# Editing a Nanobody Against a SOUL Heme-Binding Protein, Step by Step

The target is a SOUL heme-binding protein from Otomorpha, a large group of bony fishes; the sequence shown may be one domain of it. The binder is a nanobody, a single antibody domain that grips mainly through three loops, CDR1 to CDR3. Every structure and every verdict on binding here is computed, not measured.

Target sequence: MLKALGQVLFTGLQVPKYTTAESKGKDYEIRTYEAATWVSVTLKGTQGDAVMKEGFGKLFKYIQGENDKKVKVDMTAPVTCRIEPGAGPASESSFTVSFFIPQEHQADPPTPSSPGAGH

Starting nanobody: EVQLQESGGGLVQAGGSLRLSCAASGSSFSLLILGWYRQAPGKQREVVAVILPGGGAEYVDSVKGRFTISRDNAKNTVYLQMNSLKPEDTAVYYCNVLRGLGTRLPEWGKGTLVTVSS

Structure prediction before any mutation:
């Protein structure tokens, strides 16, 4: 039972509940996550590594206490990045970096202090 | 499937240094976000440092300036250089993946014990 559920208390980082909608061998899988609150930051840019570093940094500060409650929030997995391309090849893309908010904070998640971050 | 194995722990005097290693098996190591975590006796596991694919790093305040996370993509290995060690750094240290591509996230390994004597 514990292995089948993948509970963070015994096996790994806390992971949001999901079902596998499609798996194509070892190449990839498509997951459907249950409705839950994530903390996100959206940034625009053309250099994915730089944007990811900035976005991740803001969320990392949030979980270390840069939030309205001044509390530490446990790190979870996965970290997601949604990319919405801009119009045309030279346009900036919009990058939304997100952390899953662990279950113990889902009912009343802390509010980020950083600009552009939210849940 | 990515599998991770920690090593390099040991007993060290306060003020000393250790370097931990986390060897990864599997493909696409260079695309992973990797982190070091620790769990002291009677405490919850906490994040210590995280490294992004591009080499950017984040640290908790208690280790900034003393610990350095790095990665060697040719060796599929993440390191944690721990300097100026304090007794409160005593813990089992673990590595894990925060984002993997096309694979299941690994379970926690056995970790590597670091004991800092005063």
């Amino acid at each position: 039972m514990l292995k089948a559920l993948g509970q963070v208390l015994f096996t790994g980082l806390q992971v949001p509940k999901y079902t596998t909608a499609e798996s194509k061998g070892k190449d990839y899988e498509i997951r459907t996550y249950e409705a839950a609150t994530w903390v996100s930051v959206t940034l625009k840019g053309t250099q994915g590594d730089a944007v990811m570093k900035e976005g991740f940094g803001k969320l990392f500060k949030y979980i270390q206490g840069e939030n309205d409650k001044k509390v530490k929030v446990d790190m979870t997995a996965p970290v997601t990045c949604r990319i919405e391309p801009g119009a045309g090849p030279a346009s900036e893309s919009s990058f939304t970096v997100s952390f899953f908010i662990p279950q113990e904070h889902q009912a009343d998640p802390p509010t980020p202090s950083s600009p552009g971050a939210g849940h | 499937e990515v599998q991770l194995q920690e090593s390099g722990g040991g007993l060290v005097q306060a003020g000393g240094s250790l370097r931990l290693s986390c060897a990864a098996s599997g493909s696409s190591f260079s695309l992973l976000i990797l982190g070091w975590y620790r769990q002291a006796p009677g405490k919850q596991r906490e994040v210590v440092a995280v490294i992004l694919p591009g080499g950017g790093a984040e640290y908790v305040d208690s280790v900034k300036g003393r610990f350095t996370i790095s990665r060697d993509n040719a060796k599929n290995t993440v390191y944690l250089q721990m300097n100026s060690l304090k007794p409160e750094d005593t813990a089992v240290y673990y590595c894990n993946v925060l984002r993997g591509l096309g694979t299941r996230l690994p379970e926690w390994g056995k970790g590597t014990l670091v004991t800092v004597s005063s």

Numbering runs sequentially along each chain. The starting site on the target combines a helix, including Lys53, Phe56, Gly57, Phe60 and Gln64, with loops around Thr11 to Leu13 and Met75 to Val79. The binder's CDR1 and CDR2 face mostly the helix, while CDR3 and nearby framework residues face the loops. At each step, edits are made to the parent sequence, the best design so far.

## 1. Positions 58 and 105

Q: In CDR2, the binder's Glu58 lies against target Phe56, Gly57 and Phe60. In CDR3, Leu105 touches Ala77. What happens with phenylalanine in place of Glu58 and proline in place of Leu105?

A: The pair is computed to be favorable, and both edits join the parent sequence. Phe58 keeps the old contacts and adds Lys53; Pro105 reaches Leu13, Val15 and Ala77. An uncharged aromatic probably suits the two target phenylalanines better than an acid does, though the edits are not separated.

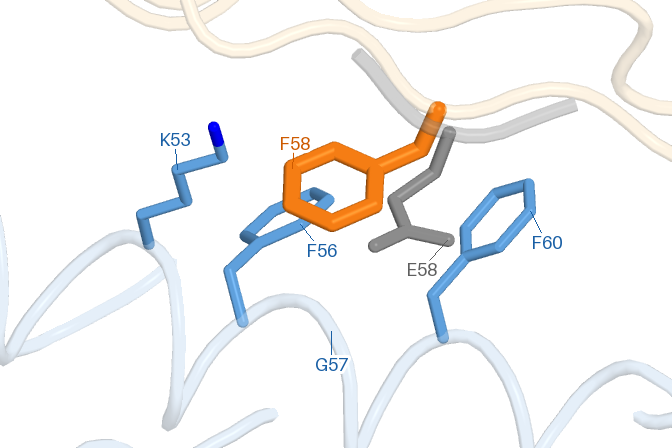
Phenylalanine in place of Glu58 (old side chain gray, new one orange), with target Lys53, Phe56, Gly57 and Phe60 in blue. The close-ups each come from a single predicted structure, whose polar contacts are dashed; the text goes by what most predictions agree on, which may be fewer bonds.

## 2. Positions 56 and 58

Q: Binder Gly56 only grazes target Lys53, while Phe58 covers Lys53, Phe56, Gly57 and Phe60. How do alanine in place of Gly56 and leucine in place of Phe58 fare?

A: Together they are predicted to diminish binding, so the parent sequence stays. Ala56 now rests on Lys53, but Leu58 touches only Phe56 and Phe60. The smaller, non-aromatic side chain may simply cover less.

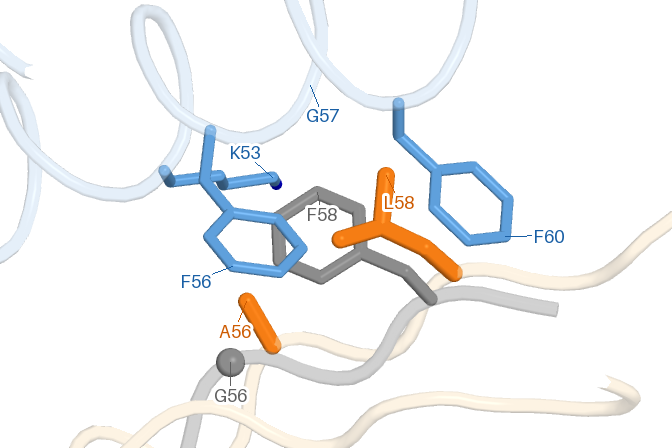
Leucine in place of Phe58 and alanine in place of Gly56, near target Lys53, Phe56, Gly57 and Phe60.

## 3. Positions 58 and 59

Q: Phe58 holds the same four helix residues, and its neighbor Tyr59 brushes Phe60. What do isoleucine in place of Phe58 and aspartate in place of Tyr59 do?

A: This combination is computed to be strongly unfavorable and is dropped. The model gives no reliable placement for either new residue, so contacts cannot explain the fall. A charge beside Phe60 may be part of it.

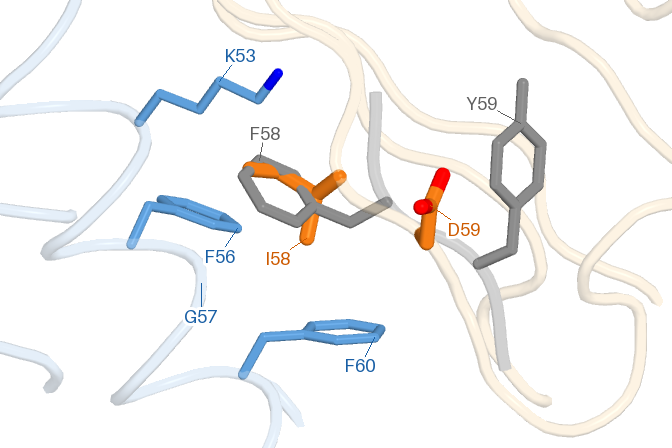
Isoleucine in place of Phe58 and aspartate in place of Tyr59, near target Lys53, Phe56, Gly57 and Phe60.

## 4. Positions 58 and 98

Q: Now tryptophan in place of Phe58 is paired with glutamine in place of Leu98. In the parent sequence, Leu98 of CDR3 touches target Phe56 and Met75, and its backbone hydrogen-bonds with that of Val79. Does the pair help?

A: Binding is predicted to diminish greatly, and neither edit is kept. Again the modelled position is too uncertain to read contacts from, and the two edits cannot be told apart.

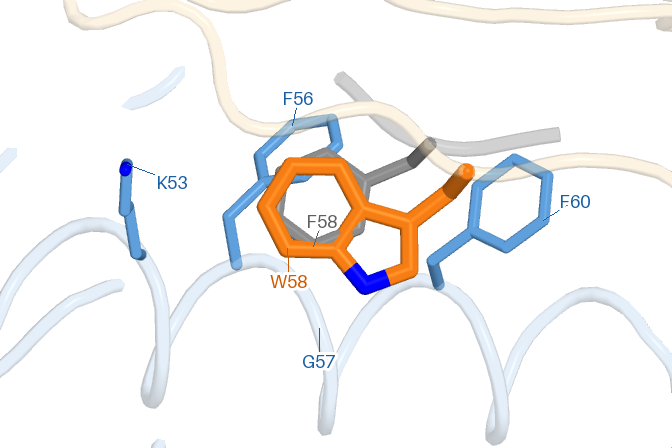
Tryptophan in place of Phe58, near target Lys53, Phe56, Gly57 and Phe60.

## 5. Positions 27, 50, 52 and 58

Q: Four edits arrive at once: glycine in place of Ser27, which has no steady contact; isoleucine in place of Val50, which touches Phe56; serine in place of Leu52, which touches Met52, Lys53 and Phe56; and tyrosine in place of Phe58, with its four helix contacts. What is the result?

A: The set is computed to be highly unfavorable, leaving the parent sequence unchanged. No dependable pose shows why. Small, polar Ser52 is a plausible weak point against a largely greasy patch, but any of the four could contribute.

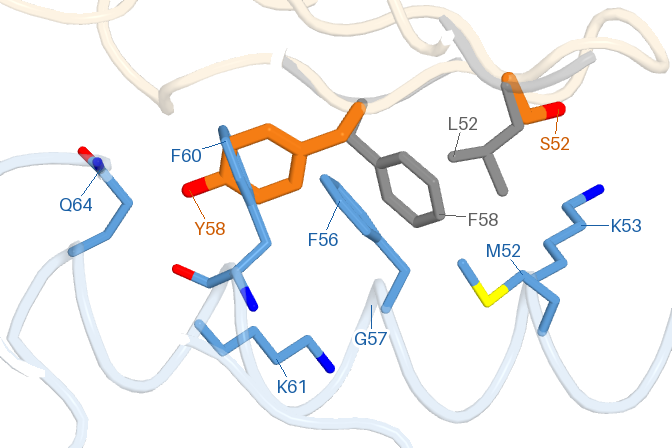
Tyrosine in place of Phe58 and serine in place of Leu52, laid onto the earlier design's pose, near target Met52, Lys53, Phe56, Gly57, Phe60, Lys61 and Gln64.

## 6. Position 98

Q: Here a single edit is tested: asparagine in place of Leu98, the residue that touches Phe56 and Met75 and pairs by backbone with Val79. What does a polar side chain do there?

A: Alone, it is predicted to boost binding, and Asn98 enters the parent sequence. Its side chain hydrogen-bonds to the target backbone at Thr76 and Val79, and it also rests against Ala77 and Val79. Leucine's side chain cannot form such bonds, which likely explains the gain.

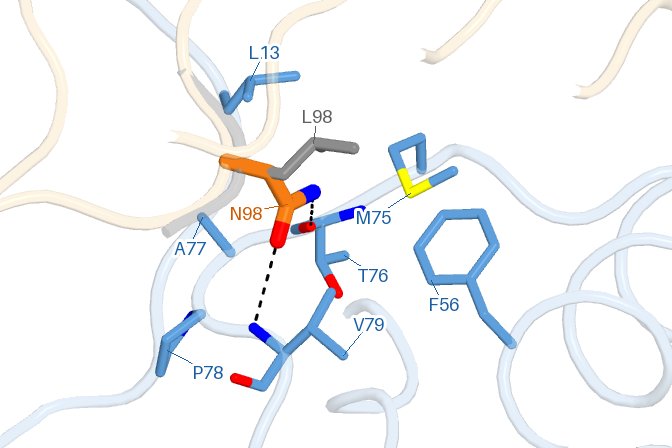
Asparagine in place of Leu98, near target Leu13, Phe56, Met75, Thr76, Ala77, Pro78 and Val79.

## 7. Positions 58, 99, 102 and 107

Q: Consider methionine in place of Phe58, isoleucine in place of Arg99, alanine in place of Gly102 and tyrosine in place of Glu107. Phe58 has its usual helix contacts, Arg99 skims Val79, Gly102 hydrogen-bonds through its backbone to target Arg31, and Glu107 touches Thr11. Can the interface absorb all four?

A: Apparently not: the set is computed to be strongly unfavorable and is rejected. Met58 retains all four contacts and Tyr107 still meets Thr11, while Ile99 merely skims Pro78 and Val79. Ala102, however, loses its bond to Arg31, and Trp108 loses its backbone pairing with Thr11. Those losses may matter, but no single edit can be blamed.

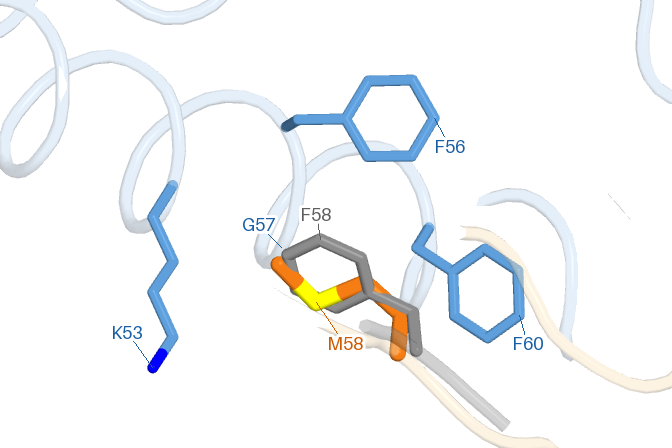
Methionine in place of Phe58, near target Lys53, Phe56, Gly57 and Phe60.

## 8. Positions 31, 34, 98 and 103

Q: The next set is glycine in place of Leu31, isoleucine in place of Leu34, leucine in place of Asn98 and valine in place of Thr103. Leu31 and Leu34 have no steady contact. Asn98 bonds to the backbone of Thr76 and Val79; Thr103 touches Tyr18 and bonds through its own backbone to Tyr18 and Arg31. What changes?

A: Binding is predicted to diminish, so the parent sequence stands. Leu98 touches Met75 and regains backbone pairing with Val79, but its side chain offers no hydrogen bonds. Val103 keeps only the Arg31 bond and leans on Glu29. Positions 31 and 34 remain without contact. Losing the asparagine's polar bonds is a likely contributor.

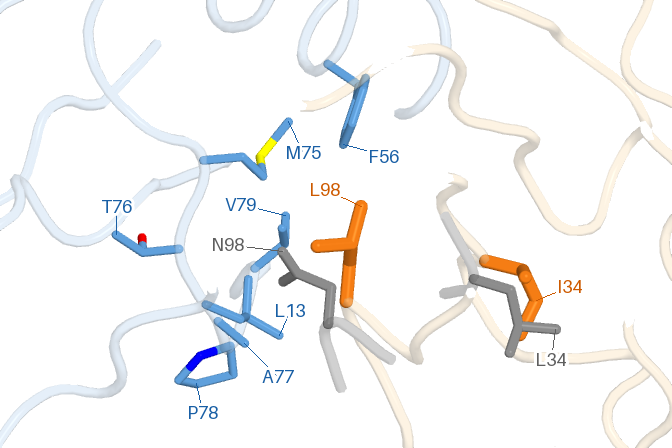
Leucine in place of Asn98 and isoleucine in place of Leu34, near target Leu13, Phe56, Met75, Thr76, Ala77, Pro78 and Val79.

## 9. Position 56

Q: Gly56 still only grazes target Lys53. What does serine in place of Gly56 do by itself?

A: It is computed to be neutral, and it is not adopted. Ser56 rests on Lys53, but Leu52 gives up its own contact there, so the two changes may offset each other.

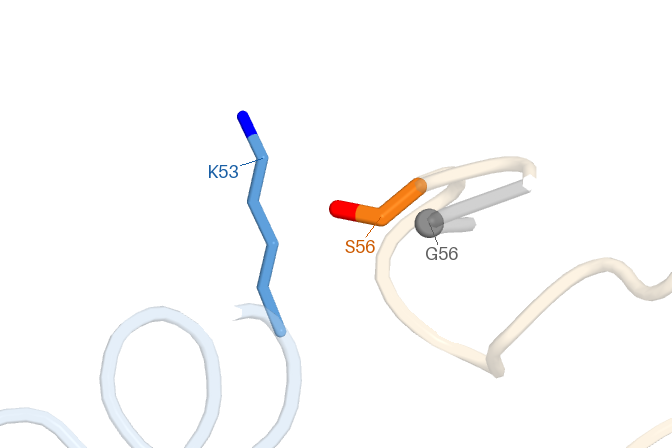
Serine in place of Gly56, near target Lys53.

## 10. Positions 97 and 105

Q: Val97 skims target Leu13, and Pro105 touches Leu13, Val15 and Ala77. Suppose methionine stands in place of Val97 and glycine in place of Pro105. Does binding shift?

A: Hardly at all; the prediction is about level, and the parent sequence is retained. Met97 still skims Leu13, and Gly105 has no steady contact. Elsewhere, Gly100 gains a backbone hydrogen bond to Arg31, which may help make up for the loss.

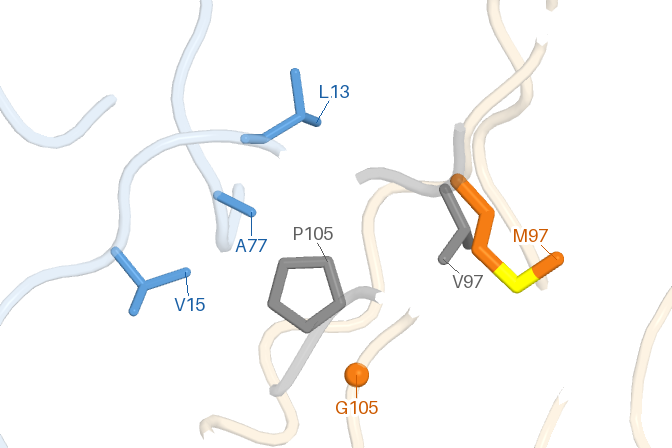
Glycine in place of Pro105 and methionine in place of Val97, near target Leu13, Val15 and Ala77.

## 11. Position 28

Q: Ser28, in CDR1, has no steady contact with the target. What follows from asparagine in place of Ser28?

A: The edit is computed to make no real difference, and it is set aside. Asn28 does not reach the target either, which fits the flat result.

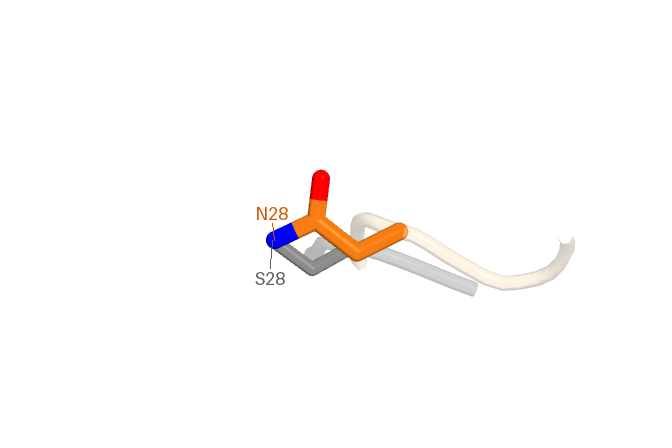
Asparagine in place of Ser28, with no target residue close enough to be drawn.

## 12. Positions 52 and 98

Q: Leu52 touches Met52, Lys53 and Phe56, while Asn98 makes its side-chain bonds to the backbone of Thr76 and Val79. How do phenylalanine in place of Leu52 and isoleucine in place of Asn98 perform?

A: The pair is predicted to diminish binding severely and is discarded. Phe52 keeps the same three contacts, whereas Ile98 touches only Met75. Isoleucine's side chain cannot hydrogen-bond, a probable part of the loss, although Phe52 is not cleared.

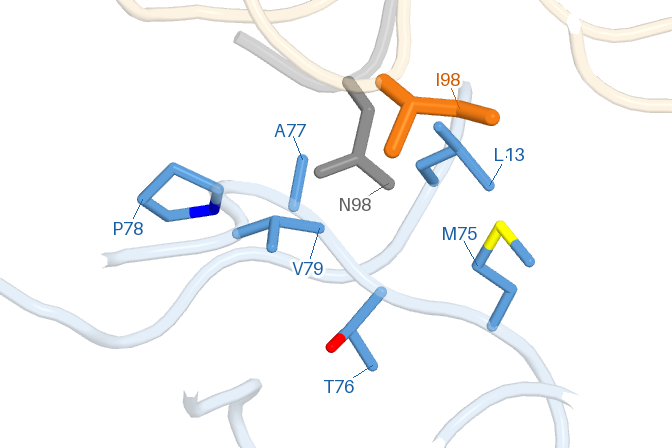
Isoleucine in place of Asn98, near target Leu13, Met75, Thr76, Ala77, Pro78 and Val79.

## 13. Positions 98 and 104

Q: Leucine in place of Asn98 returns, this time with proline in place of Arg104, a residue that brushes target Tyr18 and Arg31. Is the new company any better?

A: This version is computed to be unfavorable, and the parent sequence holds. Leu98 rests on Met75 and Val79 without side-chain hydrogen bonds, and Pro104 just brushes Tyr18. The missing polar bonds again offer a likely, unproven reason.

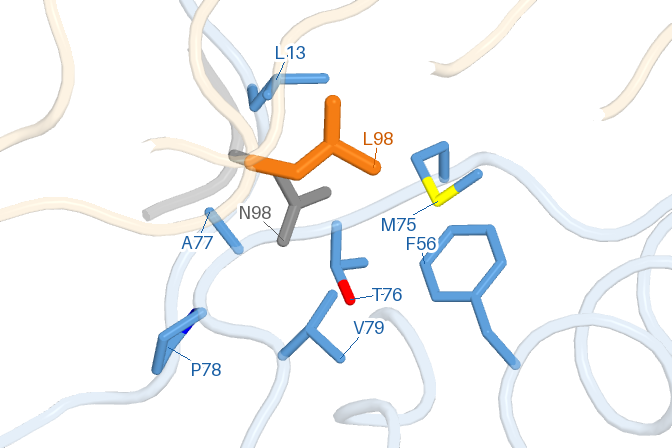
Leucine in place of Asn98, near target Leu13, Phe56, Met75, Thr76, Ala77, Pro78 and Val79.

## 14. Positions 33, 58, 59 and 99

Q: Ile33 of CDR1 touches target Phe56 and Val79. It becomes valine, alongside tryptophan in place of Phe58, tryptophan in place of Tyr59 and glycine in place of Arg99. Phe58 has its four helix contacts, Tyr59 brushes Phe60 and Arg99 skims Val79. What is the effect?

A: A large drop in binding is predicted, so none of these edits is kept. Trp58 touches the same four residues, and positions 59 and 99 still make only light contact. Val33, being smaller, merely brushes Val79, and Asn98 loses its bond to Thr76. The contacts give only a partial explanation.

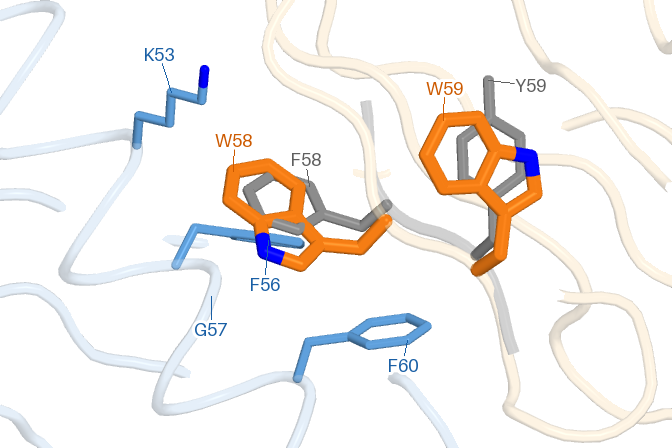
Tryptophan in place of Phe58 and of Tyr59, near target Lys53, Phe56, Gly57 and Phe60.

## 15. Positions 50, 56, 59 and 99

Q: Val50 touches Phe56, Gly56 grazes Lys53, Tyr59 brushes Phe60 and Arg99 skims Val79. What comes of proline in place of Val50, serine in place of Gly56, phenylalanine in place of Tyr59 and glycine in place of Arg99?

A: The group is predicted to boost binding, and all four edits join the parent sequence. Pro50 meets both Phe56 and Phe60, and Ser56 rests on Lys53; Phe59 and Gly99 touch as lightly as before. Added nonpolar contact at position 50 may help, but the credit belongs to the group.

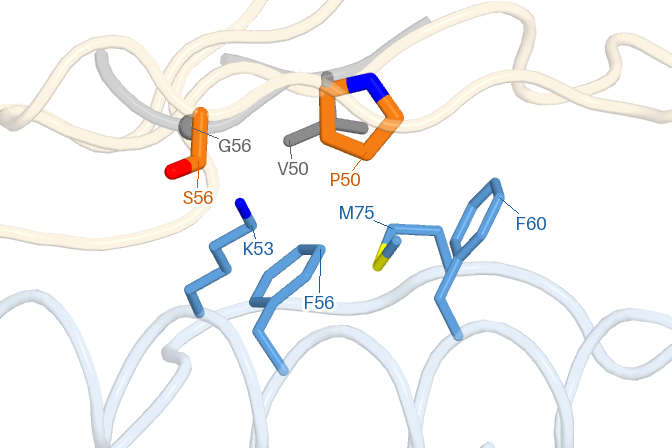
Proline in place of Val50 and serine in place of Gly56, near target Lys53, Phe56, Phe60 and Met75.

## 16. Positions 33 and 52

Q: Ile33 touches Phe56 and Val79, and Leu52 touches Met52, Lys53 and Phe56. What if alanine stands in place of Ile33 and tryptophan in place of Leu52?

A: The pair is computed to be very unfavorable and goes no further. Trp52 keeps its contacts and even gains a hydrogen bond to Asp49, but Ala33 has no steady contact, and Asn98 loses its bond to Thr76. Alanine is probably too small to replace isoleucine here.

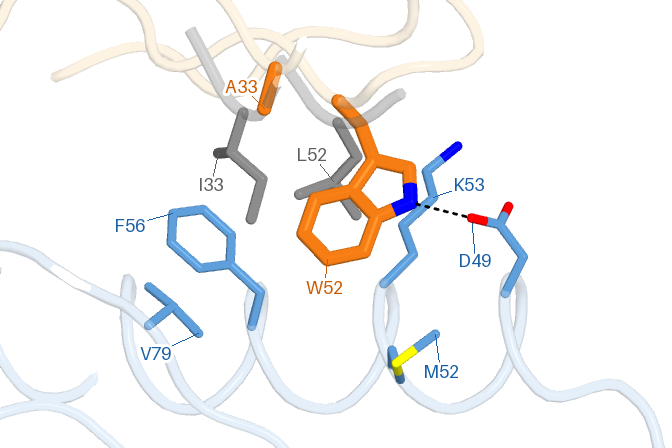
Tryptophan in place of Leu52 and alanine in place of Ile33, near target Asp49, Met52, Lys53, Phe56 and Val79.

## 17. Positions 28, 31, 50 and 104

Q: Take asparagine in place of Ser28, serine in place of Leu31, valine in place of Pro50 and proline in place of Arg104. Positions 28 and 31 have no steady contact, Pro50 touches Phe56 and Phe60, and Arg104 brushes Tyr18 and Arg31. Where does this lead?

A: The set is computed to be favorable, and all four edits are carried forward. Val50 touches only Phe56, and positions 28 and 31 stay out of contact. Pro104 now rests on Leu13, while Thr103 gains a hydrogen bond to Arg31. Removing a positive charge near the target's own arginine may help, though the edits are not separated.

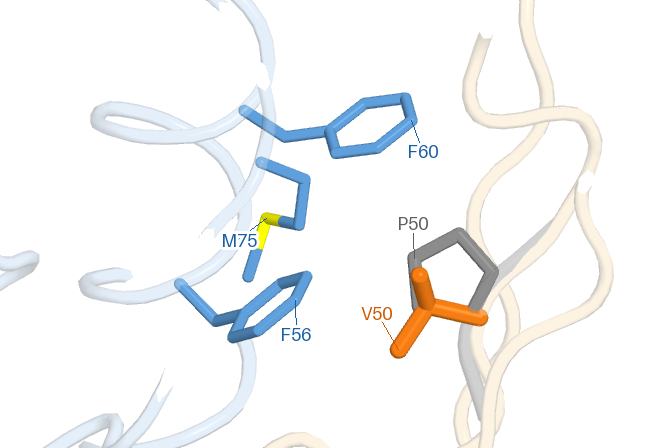
Valine in place of Pro50, near target Phe56, Phe60 and Met75.

## 18. Positions 33, 54, 58 and 97

Q: Ile33 now touches Val79, Gly54 grazes Asp49, Phe58 keeps its four helix contacts, and Val97 skims Leu13 and Ala77. What do asparagine in place of Ile33, glutamate in place of Gly54, leucine in place of Phe58 and serine in place of Val97 bring?

A: They are predicted to diminish binding, and the parent sequence is unchanged. Asn33 only brushes Phe56 and Val79, Leu58 loses Lys53, and Ser97 touches as lightly as Val97 did. Glu54 rests against Asp49, where two negative charges probably repel, but the blame is shared.

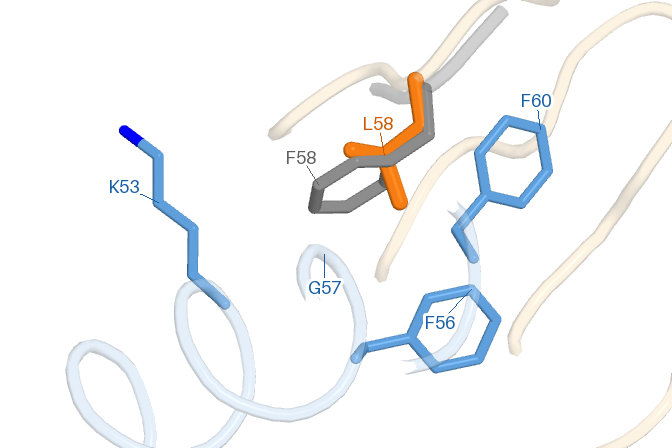
Leucine in place of Phe58, near target Lys53, Phe56, Gly57 and Phe60.

## The best design

The overall best is the sequence reached in step 17, which is predicted to bind far better than the starting nanobody.

Final nanobody: EVQLQESGGGLVQAGGSLRLSCAASGSNFSSLILGWYRQAPGKQREVVAVILPGGSAFFVDSVKGRFTISRDNAKNTVYLQMNSLKPEDTAVYYCNVNGGLGTPPPEWGKGTLVTVSS

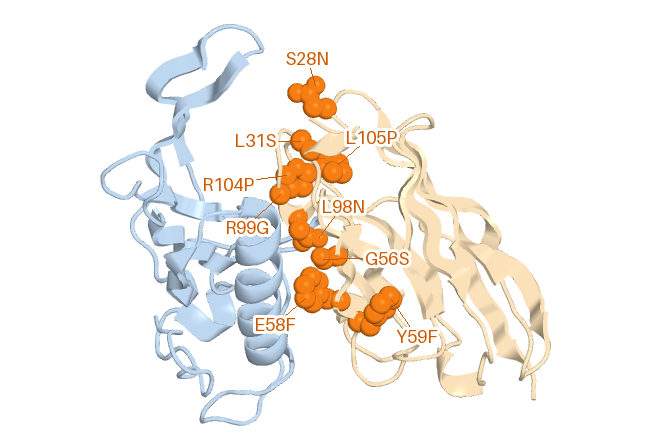
The whole final complex, with the target pale blue, the binder pale orange and side chains that differ from the start shown as orange spheres.

## What this target wants from a binder

The predictions favor a large, uncharged aromatic at position 58, against the helix at Lys53, Phe56, Gly57 and Phe60. Phenylalanine is the best choice seen. Leucine, isoleucine, methionine, tyrosine and tryptophan all appear in weaker designs, though always with other edits.

At position 98, they favor asparagine, whose side chain can bond to the target's loop backbone around Thr76 to Val79. This is the clearest lesson, because the gain comes from a single edit. Leucine and isoleucine do worse in later combinations, and glutamine fails in the one mixed set that includes it.

Positions 33 and 52 appear to want mid-sized greasy side chains, isoleucine and leucine. Every replacement tried there belongs to a weaker design, but never alone. Position 50 accepts valine or proline within improved designs, so the choice between them stays open. Position 56 tolerates serine.

Near target Arg31 and Leu13, proline at 104 looks acceptable and perhaps helpful, while position 105 seems forgiving. What to avoid, cautiously, is acid facing the helix's phenylalanines or Asp49, and shrinking the side chain at position 33.